# Editing a nanobody against a Pseudomonas DUF1353 protein

Target, a DUF1353 domain-containing protein from Pseudomonas: MAFHSDLVLRQSPTSRRWELAESLRYLTRDNRWAVVPAGYPASIVGPAPIVRAVILHRYLYAHLAQVFSKTEADRIFYRALQEGEVSRPVACAMWFGARVIGRCTWKRAGWAKRA

Starting nanobody, numbered sequentially along the chain: EVQLVESGGGLVQPGGSLRLSCAASGRTSSIYLMGWFRQAPGQEREFVALIIWATGQTDYSDSAKGRFTISRDNAKNTVYLQMNSLKPEDTGVYFCAAQLLRSTSGPYWGQGTQVTVSS

Co-folded model of the target and the binder:
């Protein structure tokens, strides 16, 4: 429902790192879009529902901090995991990790993104 | 603040075509994306199409794919929805939406334009 595109990854021929081959598109329940462009790096390897949620979450932190607050970004992360049927204990653990670790990265990203 | 004005709605027979327009004014320099939603009576608003302003990249709902085309005119800050092969189930109020890079309050909406497909 919320994801409007499949996760499609490719390995960069030059860097050999995994990245999005196609944009990743997510529609929130209040009808706001988060669109992660093709070429954005996949930071982990794993099951598709987890990888797409992590990519989205990192992009929200790094590039859409003025559109979505940290609380909203972390809620989107949890809901993205739920849509992919990630078990509740795992989704909760990942959400909790985002709350703890993300405070440091959010401050830096938000501070750096203010014009 | 961004203000959105839709136009182009009307009554059309099944199989017909309409072209919707949405002109954006105000703080248009920070538009992240624009799009179209529709709402039938008693239903929630439903995504139809979007376009990312910086890149021109588009996306469509399953019901719109192959029949509808979203496009933009950067100079006029205007987005269009070309609707072909219209069906009665496409009937509803079509809303233009805009998201800004610097707003946390949700999307800006236009007033809506009525599209009615009936024989």
């Amino acid at each position: 429902m919320a994801f409007h595109s499949d996760l499609v990854l490719r390995q960069s021929p030059t860097s050999r790192r995994w990245e999005l081959a196609e944009s990743l598109r997510y529609l929130t329940r209040d009808n706001r879009w988060a669109v992660v462009p093709a070429g954005y790096p996949a930071s982990i390897v794993g099951p598709a529902p987890i990888v797409r949620a992590v990519i989205l979450h990192r992009y929200l932190y790094a590039h859409l901090a003025q559109v979505f607050s940290k609380t909203e970004a972390d809620r989107i992360f949890y809901r993205a995991l739920q849509e992919g049927e990630v078990s509740r204990p795992v989704a909760c653990a990942m959400w909790f990790g985002a709350r703890v670790i993300g405070r440091c990265t959010w401050k830096r990203a938000g501070w750096a993104k203010r014009a | 603040e961004v203000q959105l004005v839709e136009s182009g709605g009307g009554l059309v027979q099944p199989g017909g075509s309409l072209r919707l327009s949405c002109a954006a004014s105000g703080r248009t320099s920070s538009i992240y994306l624009m799009g179209w939603f529709r709402q039938a009576p008693g239903q929630e608003r439903e995504f139809v199409a979007l376009i990312i302003w910086a890149t021109g990249q588009t996306d469509y709902s399953d019901s719109a794919k192959g029949r509808f085309t979203i496009s933009r005119d950067n100079a006029k800050n205007t987005v269009y929805l070309q609707m072909n092969s219209l069906k009665p189930e496409d009937t509803g109020v079509y809303f233009c939406a805009a998201q800004l890079l610097r707003s946390t309050s949700g999307p800006y909406w236009g007033q809506g334009t009525q599209v009615t497909v009936s024989s």

All structures and binding effects here are model predictions, and experiments might show something different.

## 1. Leu33Trp and Leu101Trp

Combining Leu33Trp in CDR1 with Leu101Trp in CDR3 is computed to be strongly unfavorable against the starting design. Binder Leu33 rests on target Trp33, while Leu101 grazes the target's Leu64, Gln66 and Val67 loop. The mutant has no reliable pose; perhaps the indoles are too bulky, though neither can be blamed alone.

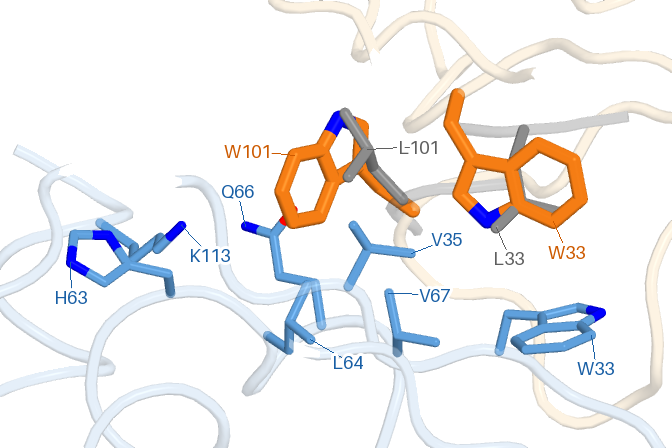
Leu33Trp and Leu101Trp near target Trp33, Leu64 and Val67, with old side chains gray, new ones orange and target residues blue. These views use one predicted model apiece and draw its polar contacts as dashes; the description keeps to bonds found in a majority of the models.

## 2. Leu50Gly and Ser103Pro

Leu50Gly in CDR2 with Ser103Pro in CDR3 is computed to be strongly unfavorable. Glycine removes a side chain that lies against target Trp33, and proline may constrain CDR3 near target Gln66 and Val67. Either could explain why this mutant cannot be placed confidently.

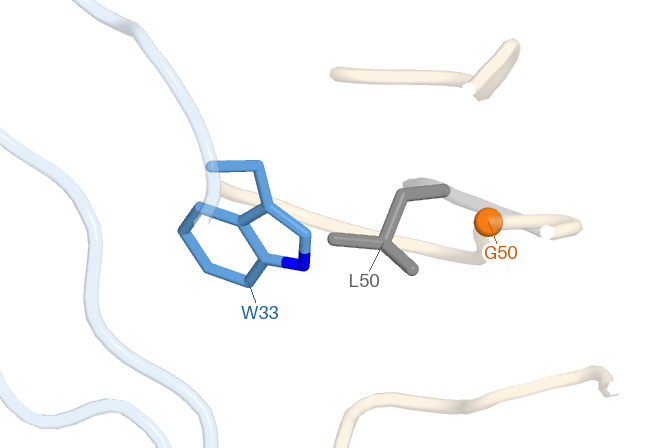
Leu50Gly beside target Trp33.

## 3. Gly106Phe

The CDR3 edit Gly106Phe is computed to be unfavorable. The glycine only brushes target Arg32, and the mutant's pose is uncertain, so the contacts offer no clear cause.

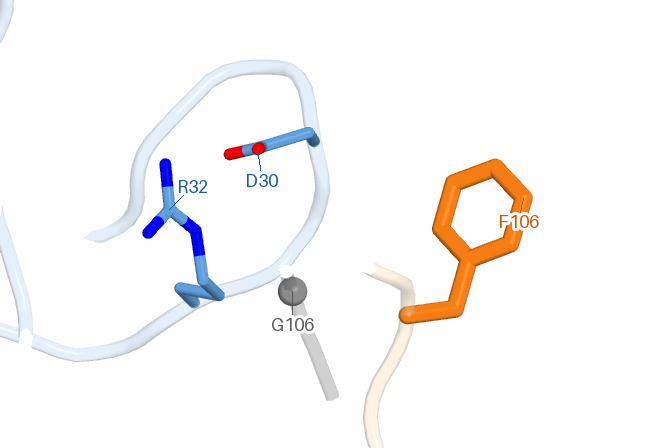
Gly106Phe near target Asp30 and Arg32.

## 4. Leu33Ile and Ser103Ile

Together, Leu33Ile and Ser103Ile are computed to be about neutral. Binder Ile33 still meets target Trp33, while Ile103 lies against target Gln66, Val67 and Ser69 and forms a backbone hydrogen bond with Gln66. Binder Leu101 and Arg102 also engage Gln66, but Pro107 loses target Arg32. The starting design remains the running best.

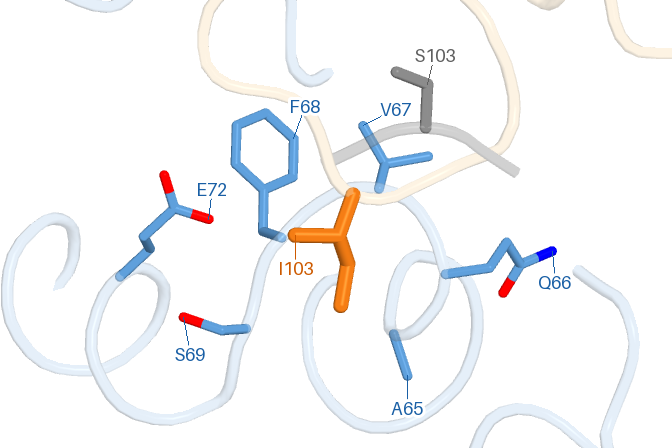
Ser103Ile beside target Gln66, Val67 and Ser69.

## 5. Tyr32Ser and Leu101Phe

The mutant carrying Tyr32Ser in CDR1 and Leu101Phe is computed to be strongly unfavorable. Binder Tyr32 hydrogen-bonds to the backbone of target Val35 and leans on target Leu64. Serine is probably too short to do both, but with two edits and no dependable pose, the cause stays open.

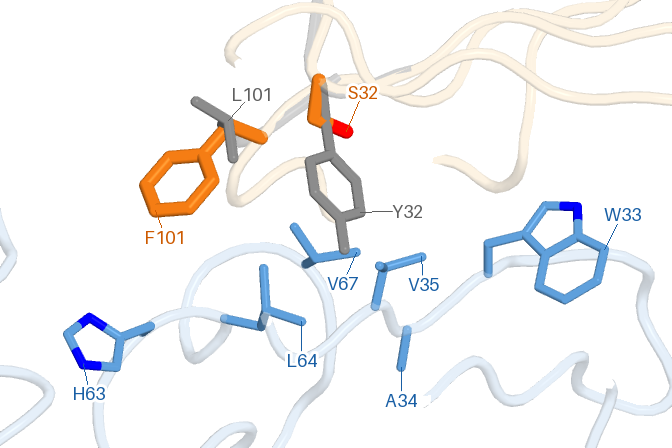
Tyr32Ser and Leu101Phe, overlaid on the earlier design's pose, near target Val35, Leu64 and Val67.

## 6. Gln57Ile and Pro107Gln

Pairing Gln57Ile in CDR2 with Pro107Gln in CDR3 is computed to be favorable, and both edits enter the running best. Position 57 trades a hydrogen bond to target Ser23 for nonpolar contact with target Pro37. Where binder Pro107 sat against target Asn31 and Arg32, glutamine only skims Asn31 and Trp33.

The pose also shifts. Binder Leu33, Phe47 and Leu50 draw away from target Trp33; Phe47 now meets target Arg25, Leu50 meets target Val35, and Tyr32 gains target Val67. The benefit may come from this reseating as much as from either side chain.

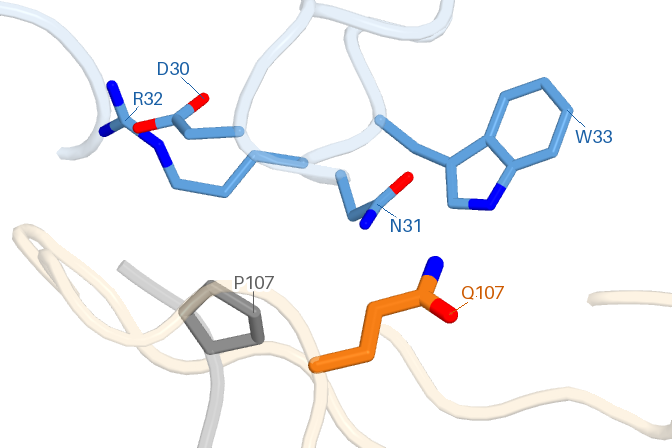
Pro107Gln near target Asn31, Arg32 and Trp33.

## 7. Leu101Lys and Gln107Met

Leu101Lys with Gln107Met is computed to be favorable, and both are carried forward. Position 101 moves from target Gln66 to Val67, and binder Met107 settles against target Trp33, although binder Arg102 loses a backbone hydrogen bond with Gln66. Flexible, nonpolar methionine plausibly suits the indole better than glutamine does, but its contribution is not isolated.

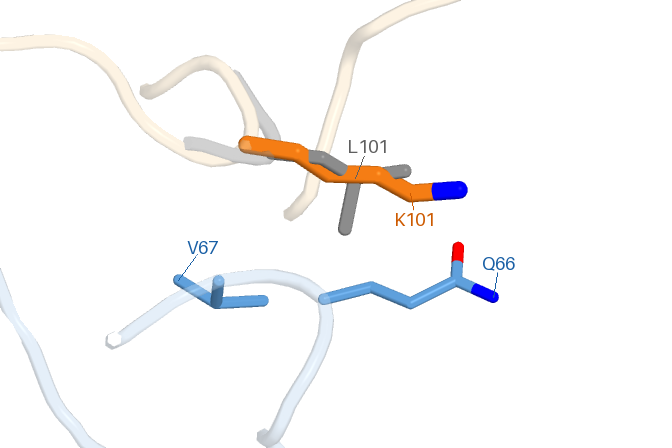
Leu101Lys beside target Gln66 and Val67.

## 8. Gly106Phe

On this new background, Gly106Phe is again computed to be unfavorable. Glycine lightly touches target Asp30, Asn31 and Arg32, whereas phenylalanine grazes only Asp30. The ring seems to find no nonpolar partner, and a new contact between binder Asp59 and target Ser23 does not rescue the mutant.

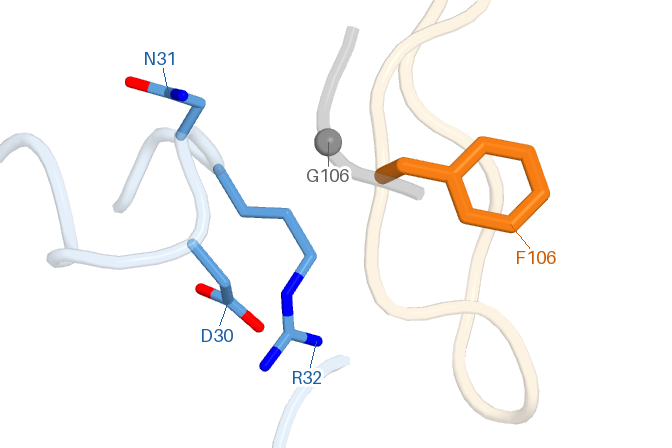
Gly106Phe near target Asp30, Asn31 and Arg32.

## 9. Leu33Phe and Arg102Phe

Introducing Leu33Phe alongside Arg102Phe in CDR3 is computed to be unfavorable. Both rings find partners: target Trp33 for Phe33, and target Gln66 and Trp111 for Phe102. However, the arginine's hydrogen bonds to the target backbone at Ala65, Gln66 and Val67 disappear, which may outweigh the added packing.

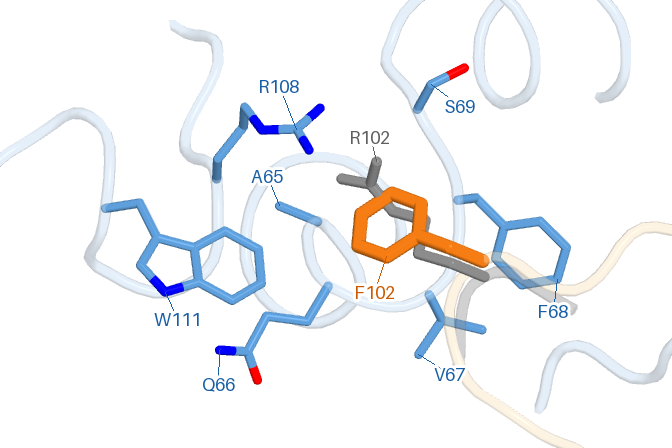
Arg102Phe near target Ala65, Gln66, Val67 and Trp111.

## 10. Tyr32Asn

By itself, Tyr32Asn is computed to be strongly unfavorable, leaving no trustworthy pose. The tyrosine bonds to the backbone of target Val35 while resting on target Leu64 and Val67. Asparagine can hydrogen-bond too, but probably lacks the reach and surface to bridge that strand and loop.

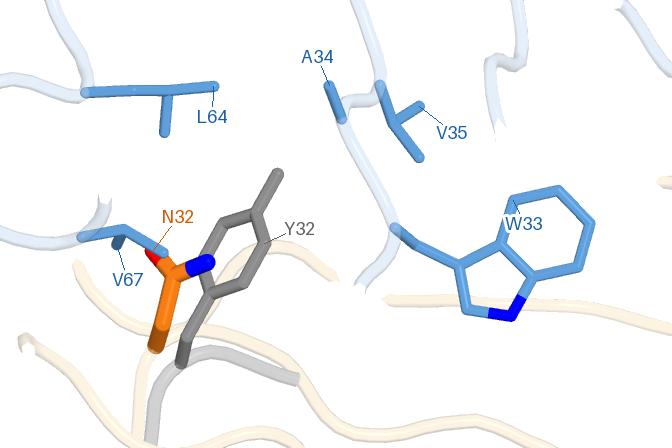
Tyr32Asn near target Val35, Leu64 and Val67.

## 11. Tyr32Ser and Leu50Ile

The Tyr32Ser and Leu50Ile mutant is computed to be strongly unfavorable. Both original side chains engage target Val35, and no convincing pose survives their replacement. Given the previous mutant, losing tyrosine may be explanation enough, leaving the isoleucine's effect unknown.

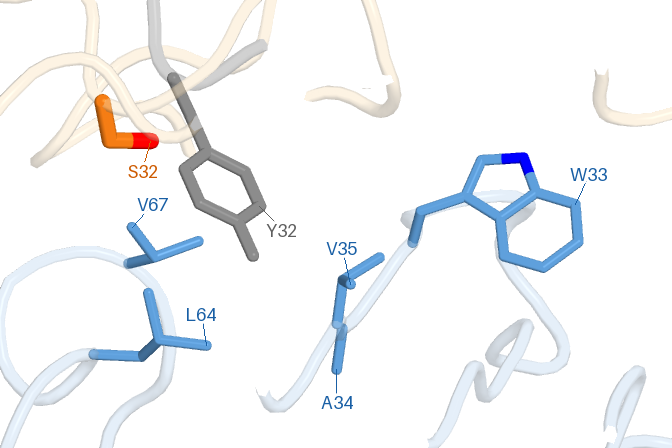
Tyr32Ser near target Val35, Leu64 and Val67.

## 12. Ile57Tyr

The single edit Ile57Tyr is computed to be favorable and joins the running best. Tyrosine keeps isoleucine's contact with target Pro37, adds target Ser23 and hydrogen-bonds to the backbone of target Ala38. Binder Asp59 also gains a hydrogen bond to Ser23. A ring with a polar tip appears well suited to a proline flanked by available backbone.

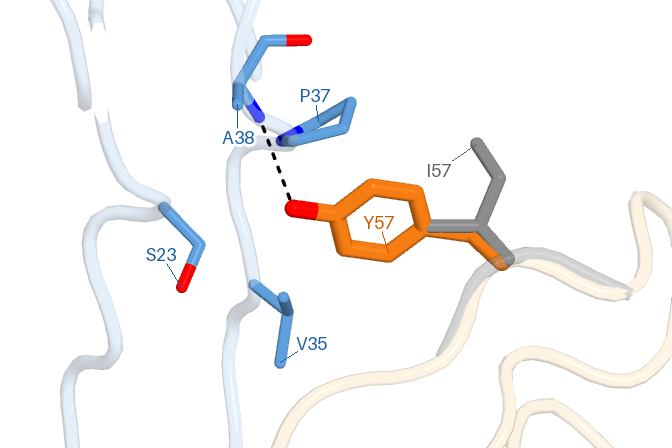
Ile57Tyr beside target Ser23, Pro37 and Ala38.

## 13. Asp59Asn

In CDR2, Asp59Asn is computed to be unfavorable. Asparagine hydrogen-bonds to target Ser23 and Arg25 but loses the aspartate's salt bridge and packing with Arg25. Since the two side chains are nearly the same size, the missing charge is the likely cause.

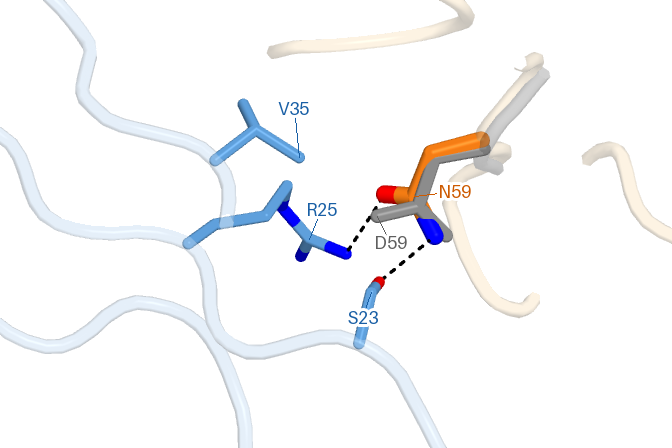
Asp59Asn beside target Ser23 and Arg25.

## 14. Ser103Gly and Gly106Phe

Ser103Gly plus Gly106Phe is computed to be roughly neutral, so the running best stands. Position 103 loses its backbone hydrogen bond to target Arg32, which binder Phe106 only brushes. The contacts do not explain why phenylalanine is tolerated this time; the new glycine might let the loop adjust.

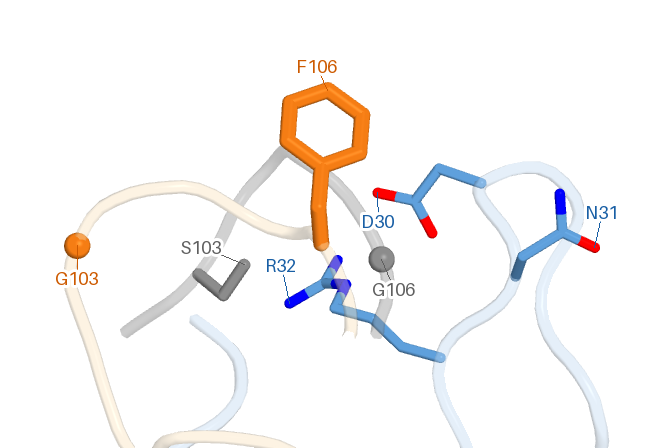
Ser103Gly and Gly106Phe near target Asp30, Asn31 and Arg32.

## 15. Ile52Met and Lys101Arg

Ile52Met in CDR2, combined with Lys101Arg, is computed to be strongly unfavorable. Position 52 still touches target Val35. Binder Lys101 by now contacts both target Gln66 and Val67, and arginine keeps only Val67. So small a difference does not account for so large a penalty.

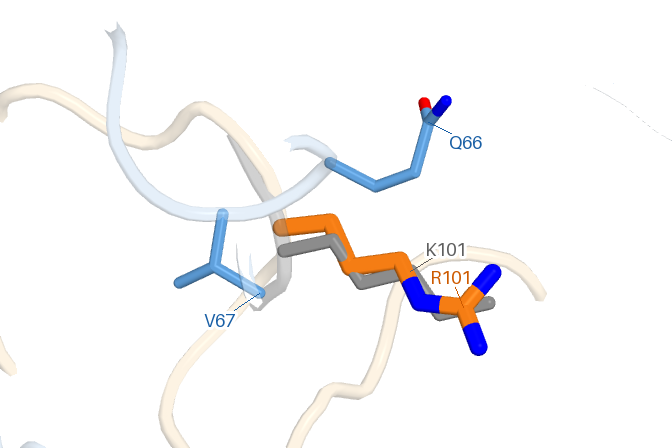
Lys101Arg beside target Gln66 and Val67.

## 16. Ser103Thr and Met107Leu

The net effect of Ser103Thr and Met107Leu is computed to be about neutral, and neither is kept. Binder Thr103 preserves the backbone hydrogen bond to target Arg32, while Leu107 stays on target Trp33 and adds a backbone bond with target Asn31. These similar side chains appear to do much the same jobs.

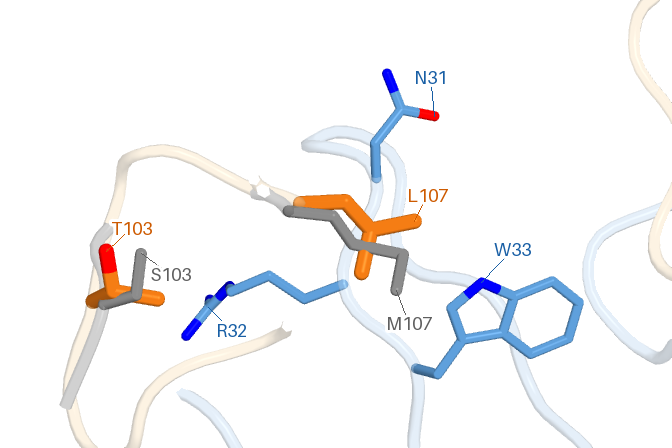
Ser103Thr and Met107Leu near target Asn31, Arg32 and Trp33.

## 17. Tyr57Arg and Asp59Glu

Tyr57Arg with Asp59Glu is computed to be unfavorable. Glutamate retains the links to target Ser23 and Arg25, salt bridge included, and reaches target Val35. Arginine stays on target Pro37 but loses the tyrosine's contacts with target Ser23 and Ala38. That makes position 57 the likelier cause, though the edits are not separated.

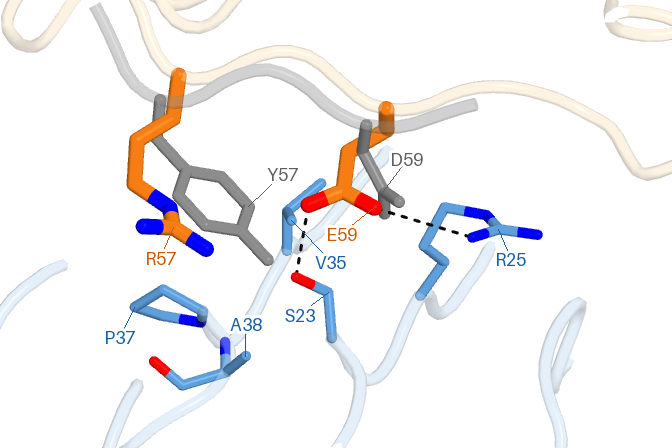
Tyr57Arg and Asp59Glu near target Ser23, Arg25, Pro37 and Ala38.

## What this target wants from a binder

The overall best is mutant 12, which differs from the start by Gln57Tyr, Leu101Lys and Pro107Met. It is computed to be far more favorable than the starting design, with moderate confidence in its predicted interface.

Its sequence: EVQLVESGGGLVQPGGSLRLSCAASGRTSSIYLMGWFRQAPGQEREFVALIIWATGYTDYSDSAKGRFTISRDNAKNTVYLQMNSLKPEDTGVYFCAAQLKRSTSGMYWGQGTQVTVSS

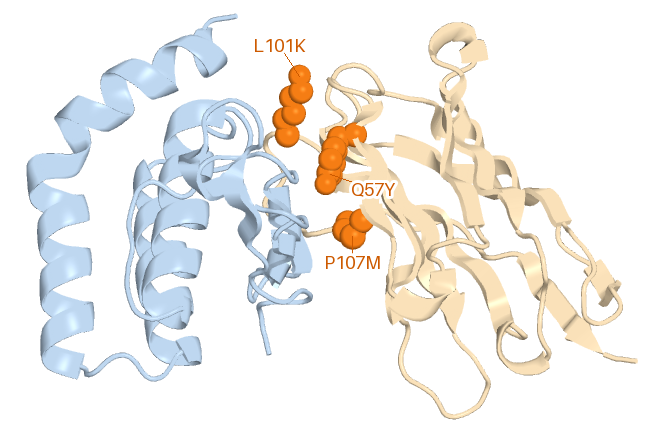
The final complex, with the target pale blue, the binder pale orange and side chains that differ from the start as orange spheres.

The predictions favor a binder that combines packing with hydrogen bonds to the target's backbone. Tyrosines do both at binder position 32, bridging target Val35 and the Leu64 and Val67 loop, and at position 57, against target Pro37 and Ala38. Binder Gln99, never edited, does likewise at target Trp33.

They also favor a negative charge at binder position 59 opposite target Arg25, and methionine or leucine at 107 against target Trp33. The best design has aliphatic Leu50 and Ile52 on target Val35, with Lys101 and Arg102 along the target's Gln66 loop, though evidence for these four and for 107 comes only from paired edits.

The predictions argue against shortening binder Tyr32 or neutralizing Asp59, and no mutant with an aromatic ring at binder position 33, 101, 102 or 106 improves on the running best.